# Mutating a minibinder against a CBS domain-containing protein

The target is a CBS domain-containing protein from Pseudomonadota.

Target sequence: MTHRTIRDILQTRTLVKVRPETRVGEVARRMRDSYVGAALVMEGEHLIGIFTERDVLDRVVAEGRDPDVTEIQEVMTAGPIRVGLDMTTVDAARTMKERRLRHLPVEENGNIVGVVSVRDFLNDEVSVYLM

Starting minibinder: DEDEWSKEDLIAFLDFVNQGLREEMTDRIFFNRFFGDGDEEEIEEIIEEFEKYEKLIEKLLKKLEKE

Backbone model:
Amino acid sequence: MTHRTIRDILQTRTLVKVRPETRVGEVARRMRDSYVGAALVMEGEHLIGIFTERDVLDRVVAEGRDPDVTEIQEVMTAGPIRVGLDMTTVDAARTMKERRLRHLPVEENGNIVGVVSVRDFLNDEVSVYLM
Amino acid sequence: DEDEWSKEDLIAFLDFVNQGLREEMTDRIFFNRFFGDGDEEEIEEIIEEFEKYEKLIEKLLKKLEKE
């Protein structure tokens, strides 16, 4: 029997997609308002980076950057790992653990269709397994 | 089957999340205070949310130990 995949656990939620020149302050406010832990940096249809709540501490505040003038591309993680909808949840969890990632952008046919987080597993996949 | 959650894989994943859980909560609180209003009610809601995850992880780990 085939195990569940990212398709089975991926939640429908607003994605925060921003251009590389978008200012950090604006990106952060959109993240807050959409209740997401990560923003996707897009150049056209291409995912070029990811920015997380942790990056605020490490790359903005700790480096003394002004969020109202700093562009997101200056502080993002470039070239983030992406996964497909058909990846199993076991493999996705292993990837997150091995790479110390809490968010994985999800791609379908060259398009970013979502972001899965470690907590998505706790709410759905892990609890179901134990029941 | 390599595609199924083994007990060991599940415990390892729960340990991974548990080790990072308070750090994630701290990041979220800091983020909310730095870019938000820092309202105490919102901060308390964040803490309660992460405490629910912490309790869930503890419950799951205890269940796995008994099985």

Every structure and outcome we discuss comes from a computer prediction of the complex, and none is measured.

## 1. Phe13Met

We begin with Phe13Met, which ranks about level with its parent, the starting design. In the binder's first helix, phenylalanine lies against the target's Ala93, Val118 and Phe121, whereas methionine only grazes Ala93. The binder's Phe16, Val17 and Leu21 pick up contacts, which may compensate. We keep the parent.

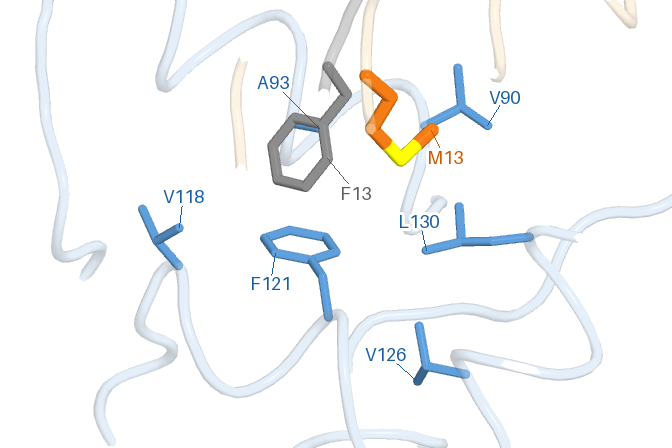
Phe13Met near target Ala93, Val118 and Phe121, with the old side chain gray, the new one orange and target residues blue. Only one of the repeated predictions is pictured each time, with dashes for its possible hydrogen bonds; a bond that most other predictions lack is treated as absent in the text.

## 2. Ala12Tyr + Lys63Met

Ala12Tyr + Lys63Met comes out behind in the prediction. Tyrosine, in the first helix, meets the same target Lys97 that alanine does. In the second helix, Lys63 donates a hydrogen bond to the backbone of target Leu130, which methionine's side chain cannot do. The salt bridge from binder Glu23 to target Arg54 also goes. Either mutation could be responsible, and we keep neither.

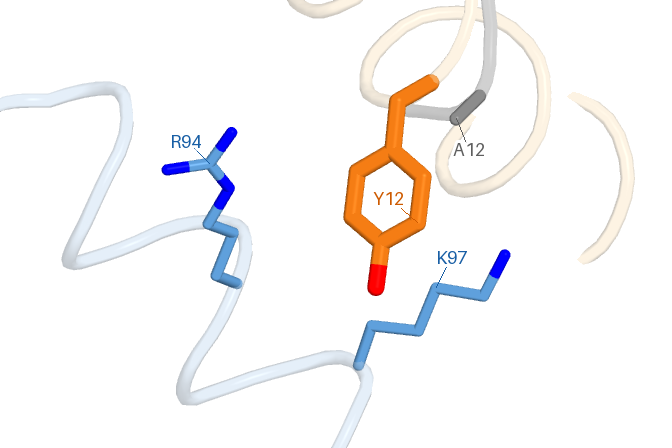
Ala12Tyr beside target Arg94 and Lys97.

## 3. Asp9Glu + Phe31Met

Next is Asp9Glu + Phe31Met, and it ranks better. Both sit in the first helix. The longer glutamate keeps the salt bridge to target Arg94 and also rests against that residue. Methionine retains phenylalanine's contacts with target Ala28, Glu53 and Val56, but gives up the target's Met31 and Arg32. Extra reach at 9 or flexibility at 31 may help; we cannot separate them. This variant becomes the parent.

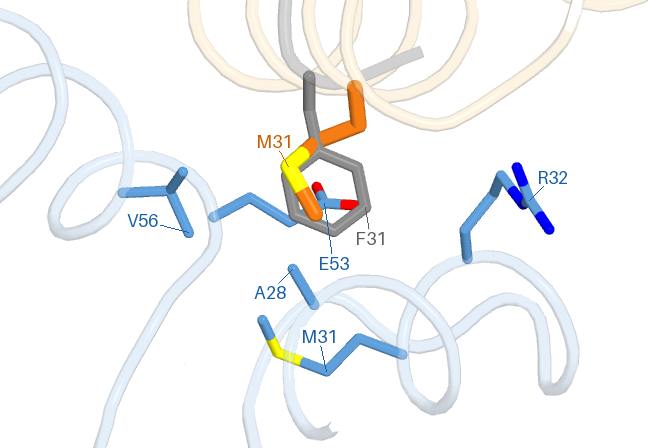
Phe31Met among target Ala28, Met31, Arg32, Glu53 and Val56.

## 4. Gly36Trp

With Gly36Trp, the ranking hardly moves. This loop glycine only brushes target Arg32, while tryptophan spreads across the target's Ala28, Arg29 and Arg32. Next door, however, binder Phe35 loses its contact with Arg29 and a backbone hydrogen bond to Arg32. We seem to be trading one contact for another, and the parent stays.

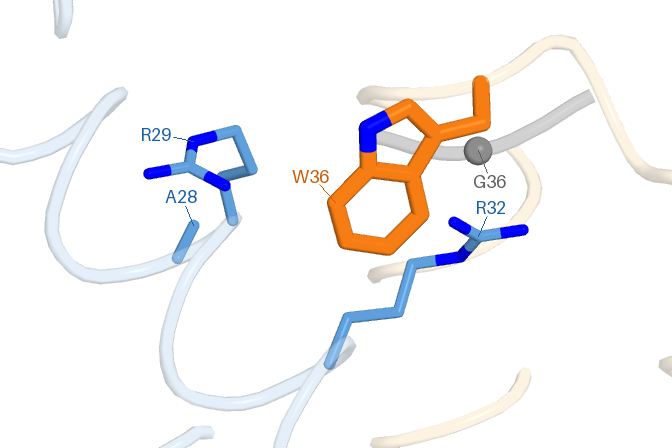
Gly36Trp with target Ala28, Arg29 and Arg32.

## 5. Glu23Asp

Glu23Asp finishes even with the parent. Here the first-helix glutamate makes only glancing contact with target Arg54 and Arg102, and the shorter aspartate forms a salt bridge with Arg54. That looks attractive, but the new contact brings no clear gain, so we keep glutamate.

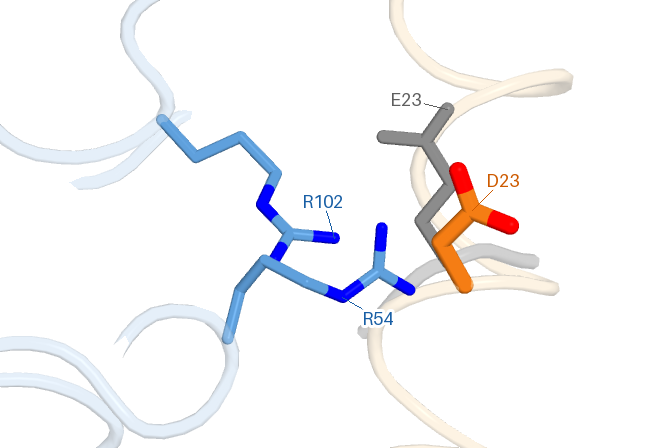
Glu23Asp near target Arg54 and Arg102.

## 6. Glu23Ala + Met31Arg

Glu23Ala + Met31Arg also leaves the ranking about where it is. Alanine removes an acid that is hardly engaged. Arginine at 31 leaves target Ala28 and Val56 for the target's Met31 and Arg32, forms a salt bridge with Glu53 and donates a hydrogen bond to the Val36 backbone. Those polar bonds may replace the lost hydrophobic contact. The parent is unchanged.

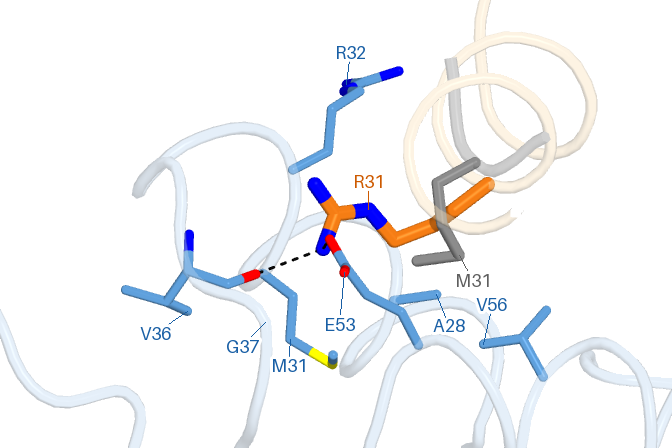
Met31Arg among target Ala28, Arg32, Val36, Glu53 and Val56.

## 7. Met31Tyr

Now Met31Tyr on its own: it ranks worse. Tyrosine keeps methionine's target partners, Ala28, Glu53 and Val56, and adds Arg32, so the local contacts do not explain the drop. Elsewhere, binder Trp5 and Leu21 lose contacts while Phe34 and Leu60 gain them. Perhaps a rigid ring fits here less easily than flexible methionine or arginine. We stay with methionine.

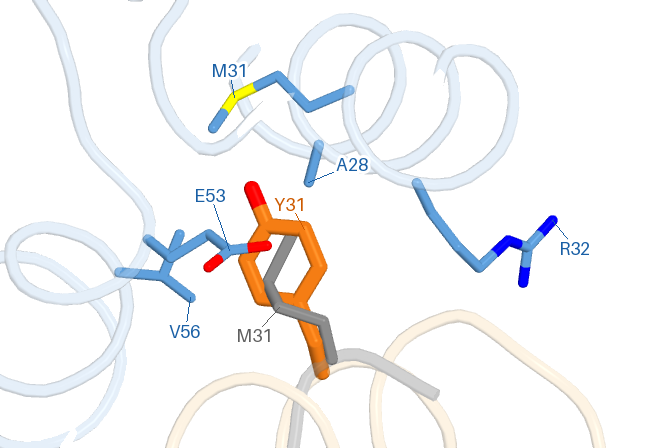
Met31Tyr against target Ala28, Arg32, Glu53 and Val56.

## 8. Asp27Phe + Arg28Tyr

Asp27Phe + Arg28Tyr comes out neither ahead nor behind. In the parent, these first-helix neighbors match opposite charges: Asp27 with target Arg54 and Arg102, and Arg28 with target Glu53. All those salt bridges go, and the binder shifts. Phenylalanine settles against the target's Ala28, Met31, Glu53 and Val56, while tyrosine hydrogen-bonds to the backbone of its Tyr35 and Val36. This appears to be a comparable alternative arrangement, but we keep the parent.

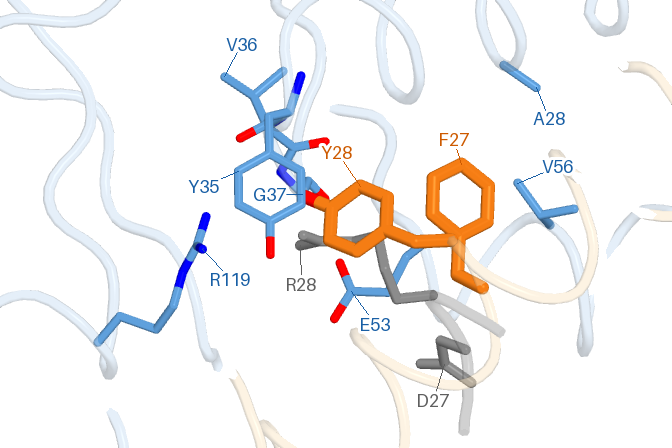
Asp27Phe + Arg28Tyr near target Ala28, Tyr35, Val36, Glu53 and Val56.

## 9. Arg28Tyr + Leu56Trp

Arg28Tyr + Leu56Trp ranks far worse. Tyrosine contacts target Tyr35 but surrenders the Glu53 salt bridge, this time with no phenylalanine at 27 that might compensate. In the second helix, the bulky tryptophan leaves leucine's partner, target Leu122, for Val126 and Leu130. Both changes could contribute, and neither is carried forward.

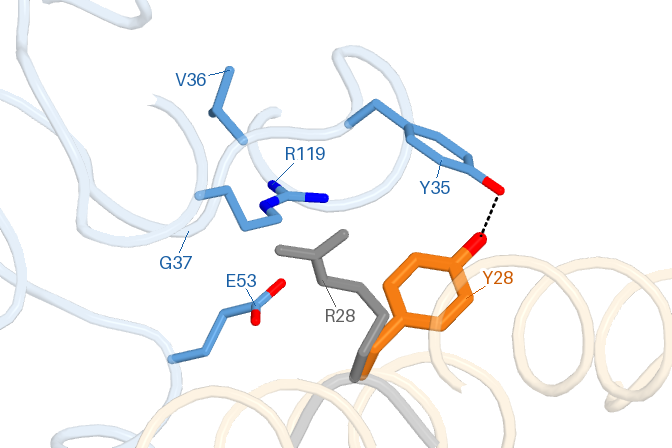
Arg28Tyr with target Tyr35, Val36, Glu53 and Arg119.

## 10. Arg28Leu + Phe35Asp

Arg28Leu + Phe35Asp falls far behind in the prediction. The binder cannot be placed reliably, so we can reason only from the parent. Leucine cannot reproduce the salt bridge to target Glu53. Phe35, ending the first helix, covers target Ala28, Arg29, Val56 and Pro67, a largely nonpolar patch that probably suits aspartate poorly. We discard the pair.

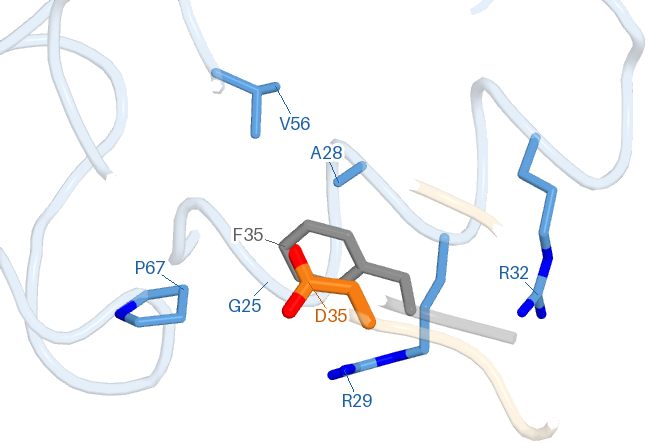
Phe35Asp with target Ala28, Arg29, Val56 and Pro67.

## 11. Trp5Met + Asn32Phe

Trp5Met + Asn32Phe comes out ahead. In the opening loop, tryptophan rests on target Val90, Ala93 and Leu130, which methionine only skims. In the first helix, Asn32 has no consistent partner, whereas phenylalanine reaches the target's Arg32 and Tyr35. A ring can lie favorably against both arginine and tyrosine, so this plausibly helps, although the mutations are not tested apart. Both enter the new parent.

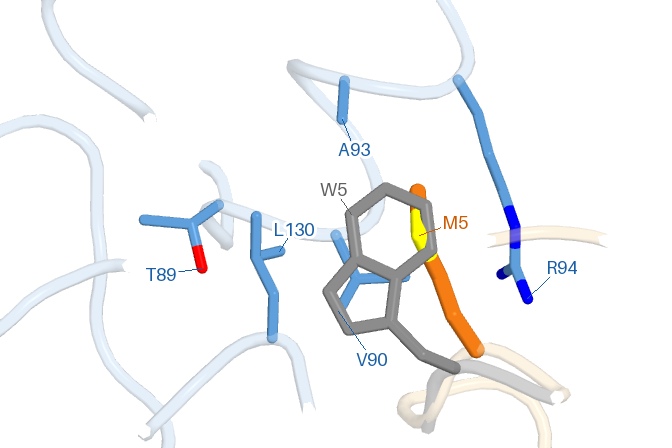
Trp5Met near target Val90, Ala93, Arg94 and Leu130.

## 12. Arg28Ile + Phe32Leu

For Arg28Ile + Phe32Leu, the ranking is far worse. Isoleucine still touches target Glu53 but offers it no charge. Leucine keeps target Arg32 and loses Tyr35, and binder Phe35 loses its backbone hydrogen bond to Arg32. Giving up a salt bridge and an aromatic contact together probably explains the fall. The parent stands.

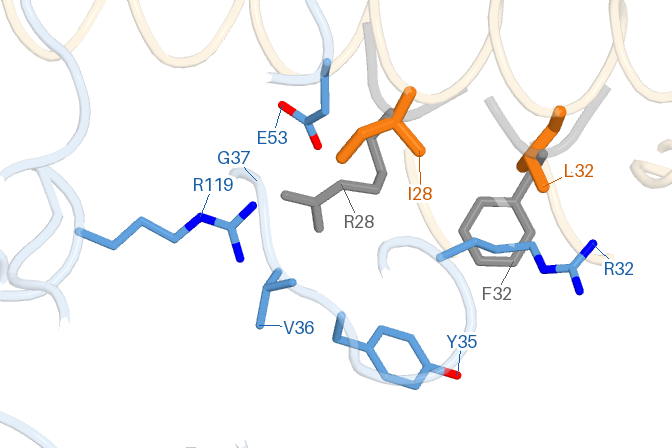
Arg28Ile + Phe32Leu beside target Arg32, Tyr35 and Glu53.

## 13. Asp27Glu

Asp27Glu ranks better than the parent. Glutamate preserves the salt bridges to target Arg54 and Arg102, and with one more methylene it also reaches Leu57. Binder Glu23 gains a salt bridge to Arg54 as well. The added reach seems to outweigh sitting close to the like charge of target Glu53. This single mutation earns the credit, and the variant is our new parent.

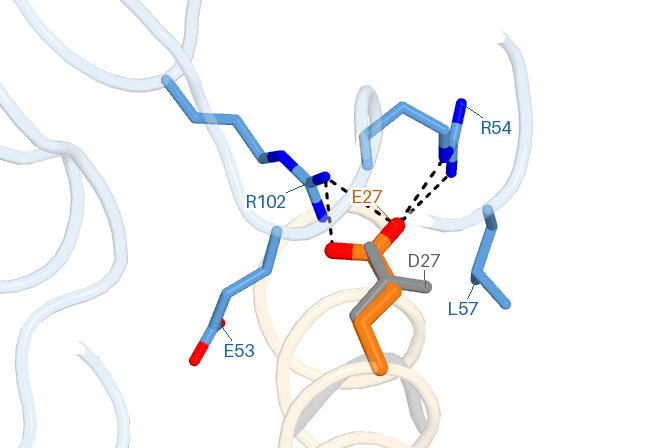
Asp27Glu among target Glu53, Arg54, Leu57 and Arg102.

## 14. Leu10Ser + Arg28Lys

Leu10Ser + Arg28Lys makes little difference to the ranking. Lysine maintains the salt bridge to target Glu53 and touches Tyr35, suggesting that either positive residue can serve. Serine, in the first helix, gives up leucine's contacts with target Val128 and Met131, though binder Met5 and Phe13 now engage target Leu130, perhaps making up for it. We retain the parent.

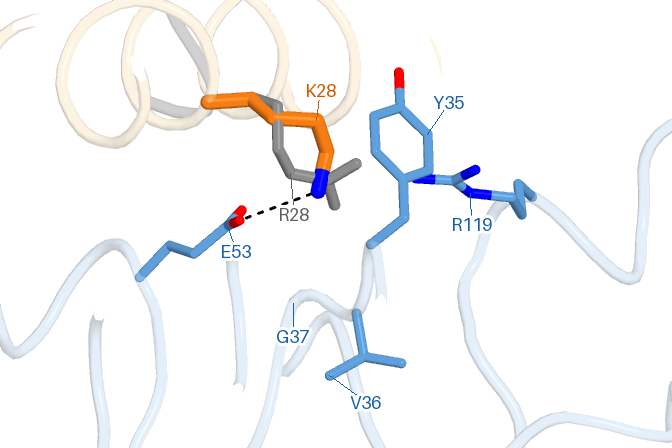
Arg28Lys near target Tyr35, Glu53 and Arg119.

## 15. Glu4Met + Arg28Tyr

Glu4Met + Arg28Tyr lands far behind the parent. Loop position 4 keeps its hydrogen bond to target Arg94, which uses the binder's backbone. Tyrosine hydrogen-bonds to the backbone of target Val36 but abandons Glu53, and binder Glu27 and Met31 lose their respective contacts with target Leu57 and Glu53. Position 28 is the likelier cause, and we keep neither mutation.

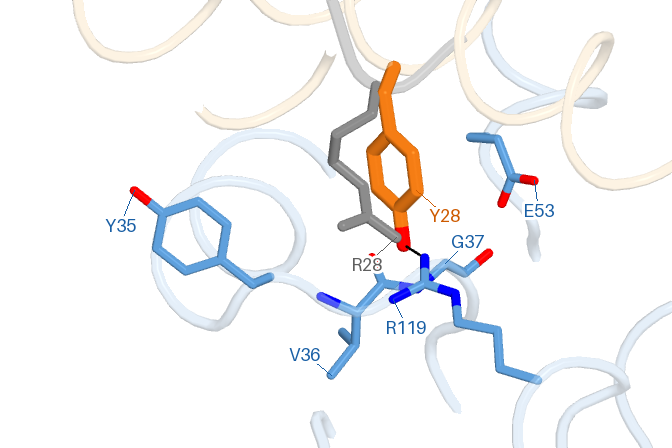
Arg28Tyr beside target Tyr35, Val36 and Glu53.

## 16. Asp3Ser + Arg28Val

Asp3Ser + Arg28Val ranks worse. In the opening loop, serine hydrogen-bonds to target His3 and removes a negative charge near target Asp91, both seemingly helpful. But the short, uncharged valine scarcely reaches target Glu53, and the missing salt bridge probably costs more. The parent remains.

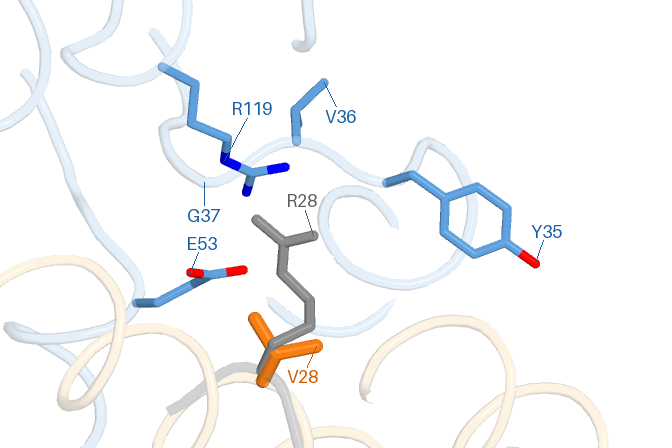
Arg28Val with target Tyr35, Glu53 and Arg119.

## 17. Phe13Trp

Phe13Trp comes out level in the prediction. The larger ring keeps target Ala93, Phe121 and Met131 and adds Met96 and Lys97. Since methionine also makes little difference in an earlier parent, this site appears to accept several large hydrophobic side chains. We keep phenylalanine.

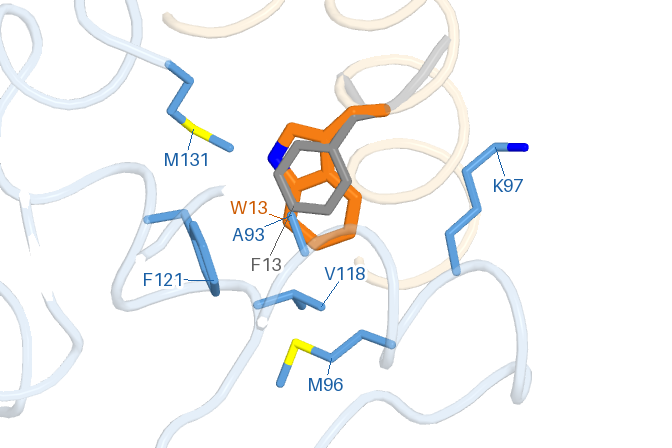
Phe13Trp among target Ala93, Met96, Lys97, Phe121 and Met131.

## What this target wants from a binder

The best design is variant 13, carrying Trp5Met + Asp9Glu + Asp27Glu + Phe31Met + Asn32Phe. It ranks far better than the start, and its interface is predicted with confidence.

Final minibinder: DEDEMSKEELIAFLDFVNQGLREEMTERIFMFRFFGDGDEEEIEEIIEEFEKYEKLIEKLLKKLEKE

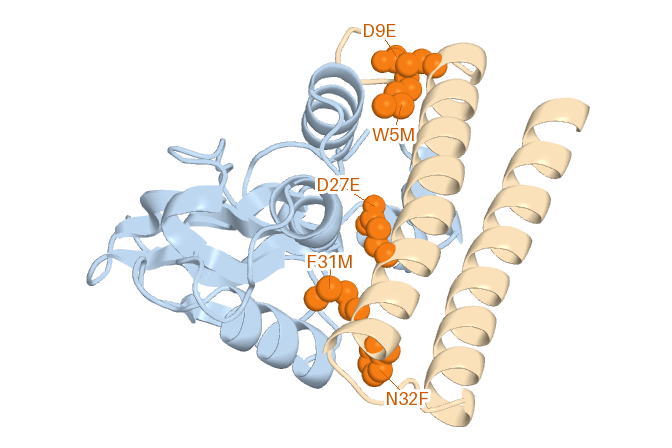
The final complex, with the target pale blue, the binder pale orange and the side chains that differ from the start as orange spheres.

The predictions favor matched charges along the binder's first helix: glutamate at 27 for target Arg54 and Arg102, arginine or lysine at 28 for target Glu53, and an acid at 9 for target Arg94. Position 28 is never mutated alone, but every variant that removes its charge ranks worse, except the one that also carries Phe27 and shifts the binder.

Around those charges, the predictions favor hydrophobic contact. That means flexible methionine at 31 against target Ala28 and Val56, phenylalanine at 32 against target Arg32 and Tyr35, and phenylalanine at 35 over target Val56 and Pro67. Position 13 takes any of the large hydrophobic residues tried, and in the second helix Tyr53, Leu56 and Ile57 cover target Leu122.

They argue against tyrosine at 31 and, on the evidence of paired mutations only, against an uncharged 28, leucine at 32, aspartate at 35, tryptophan at 56, and Tyr12 together with Met63. And as positions 13, 23 and 36 show, an extra contact need not make a design rank better.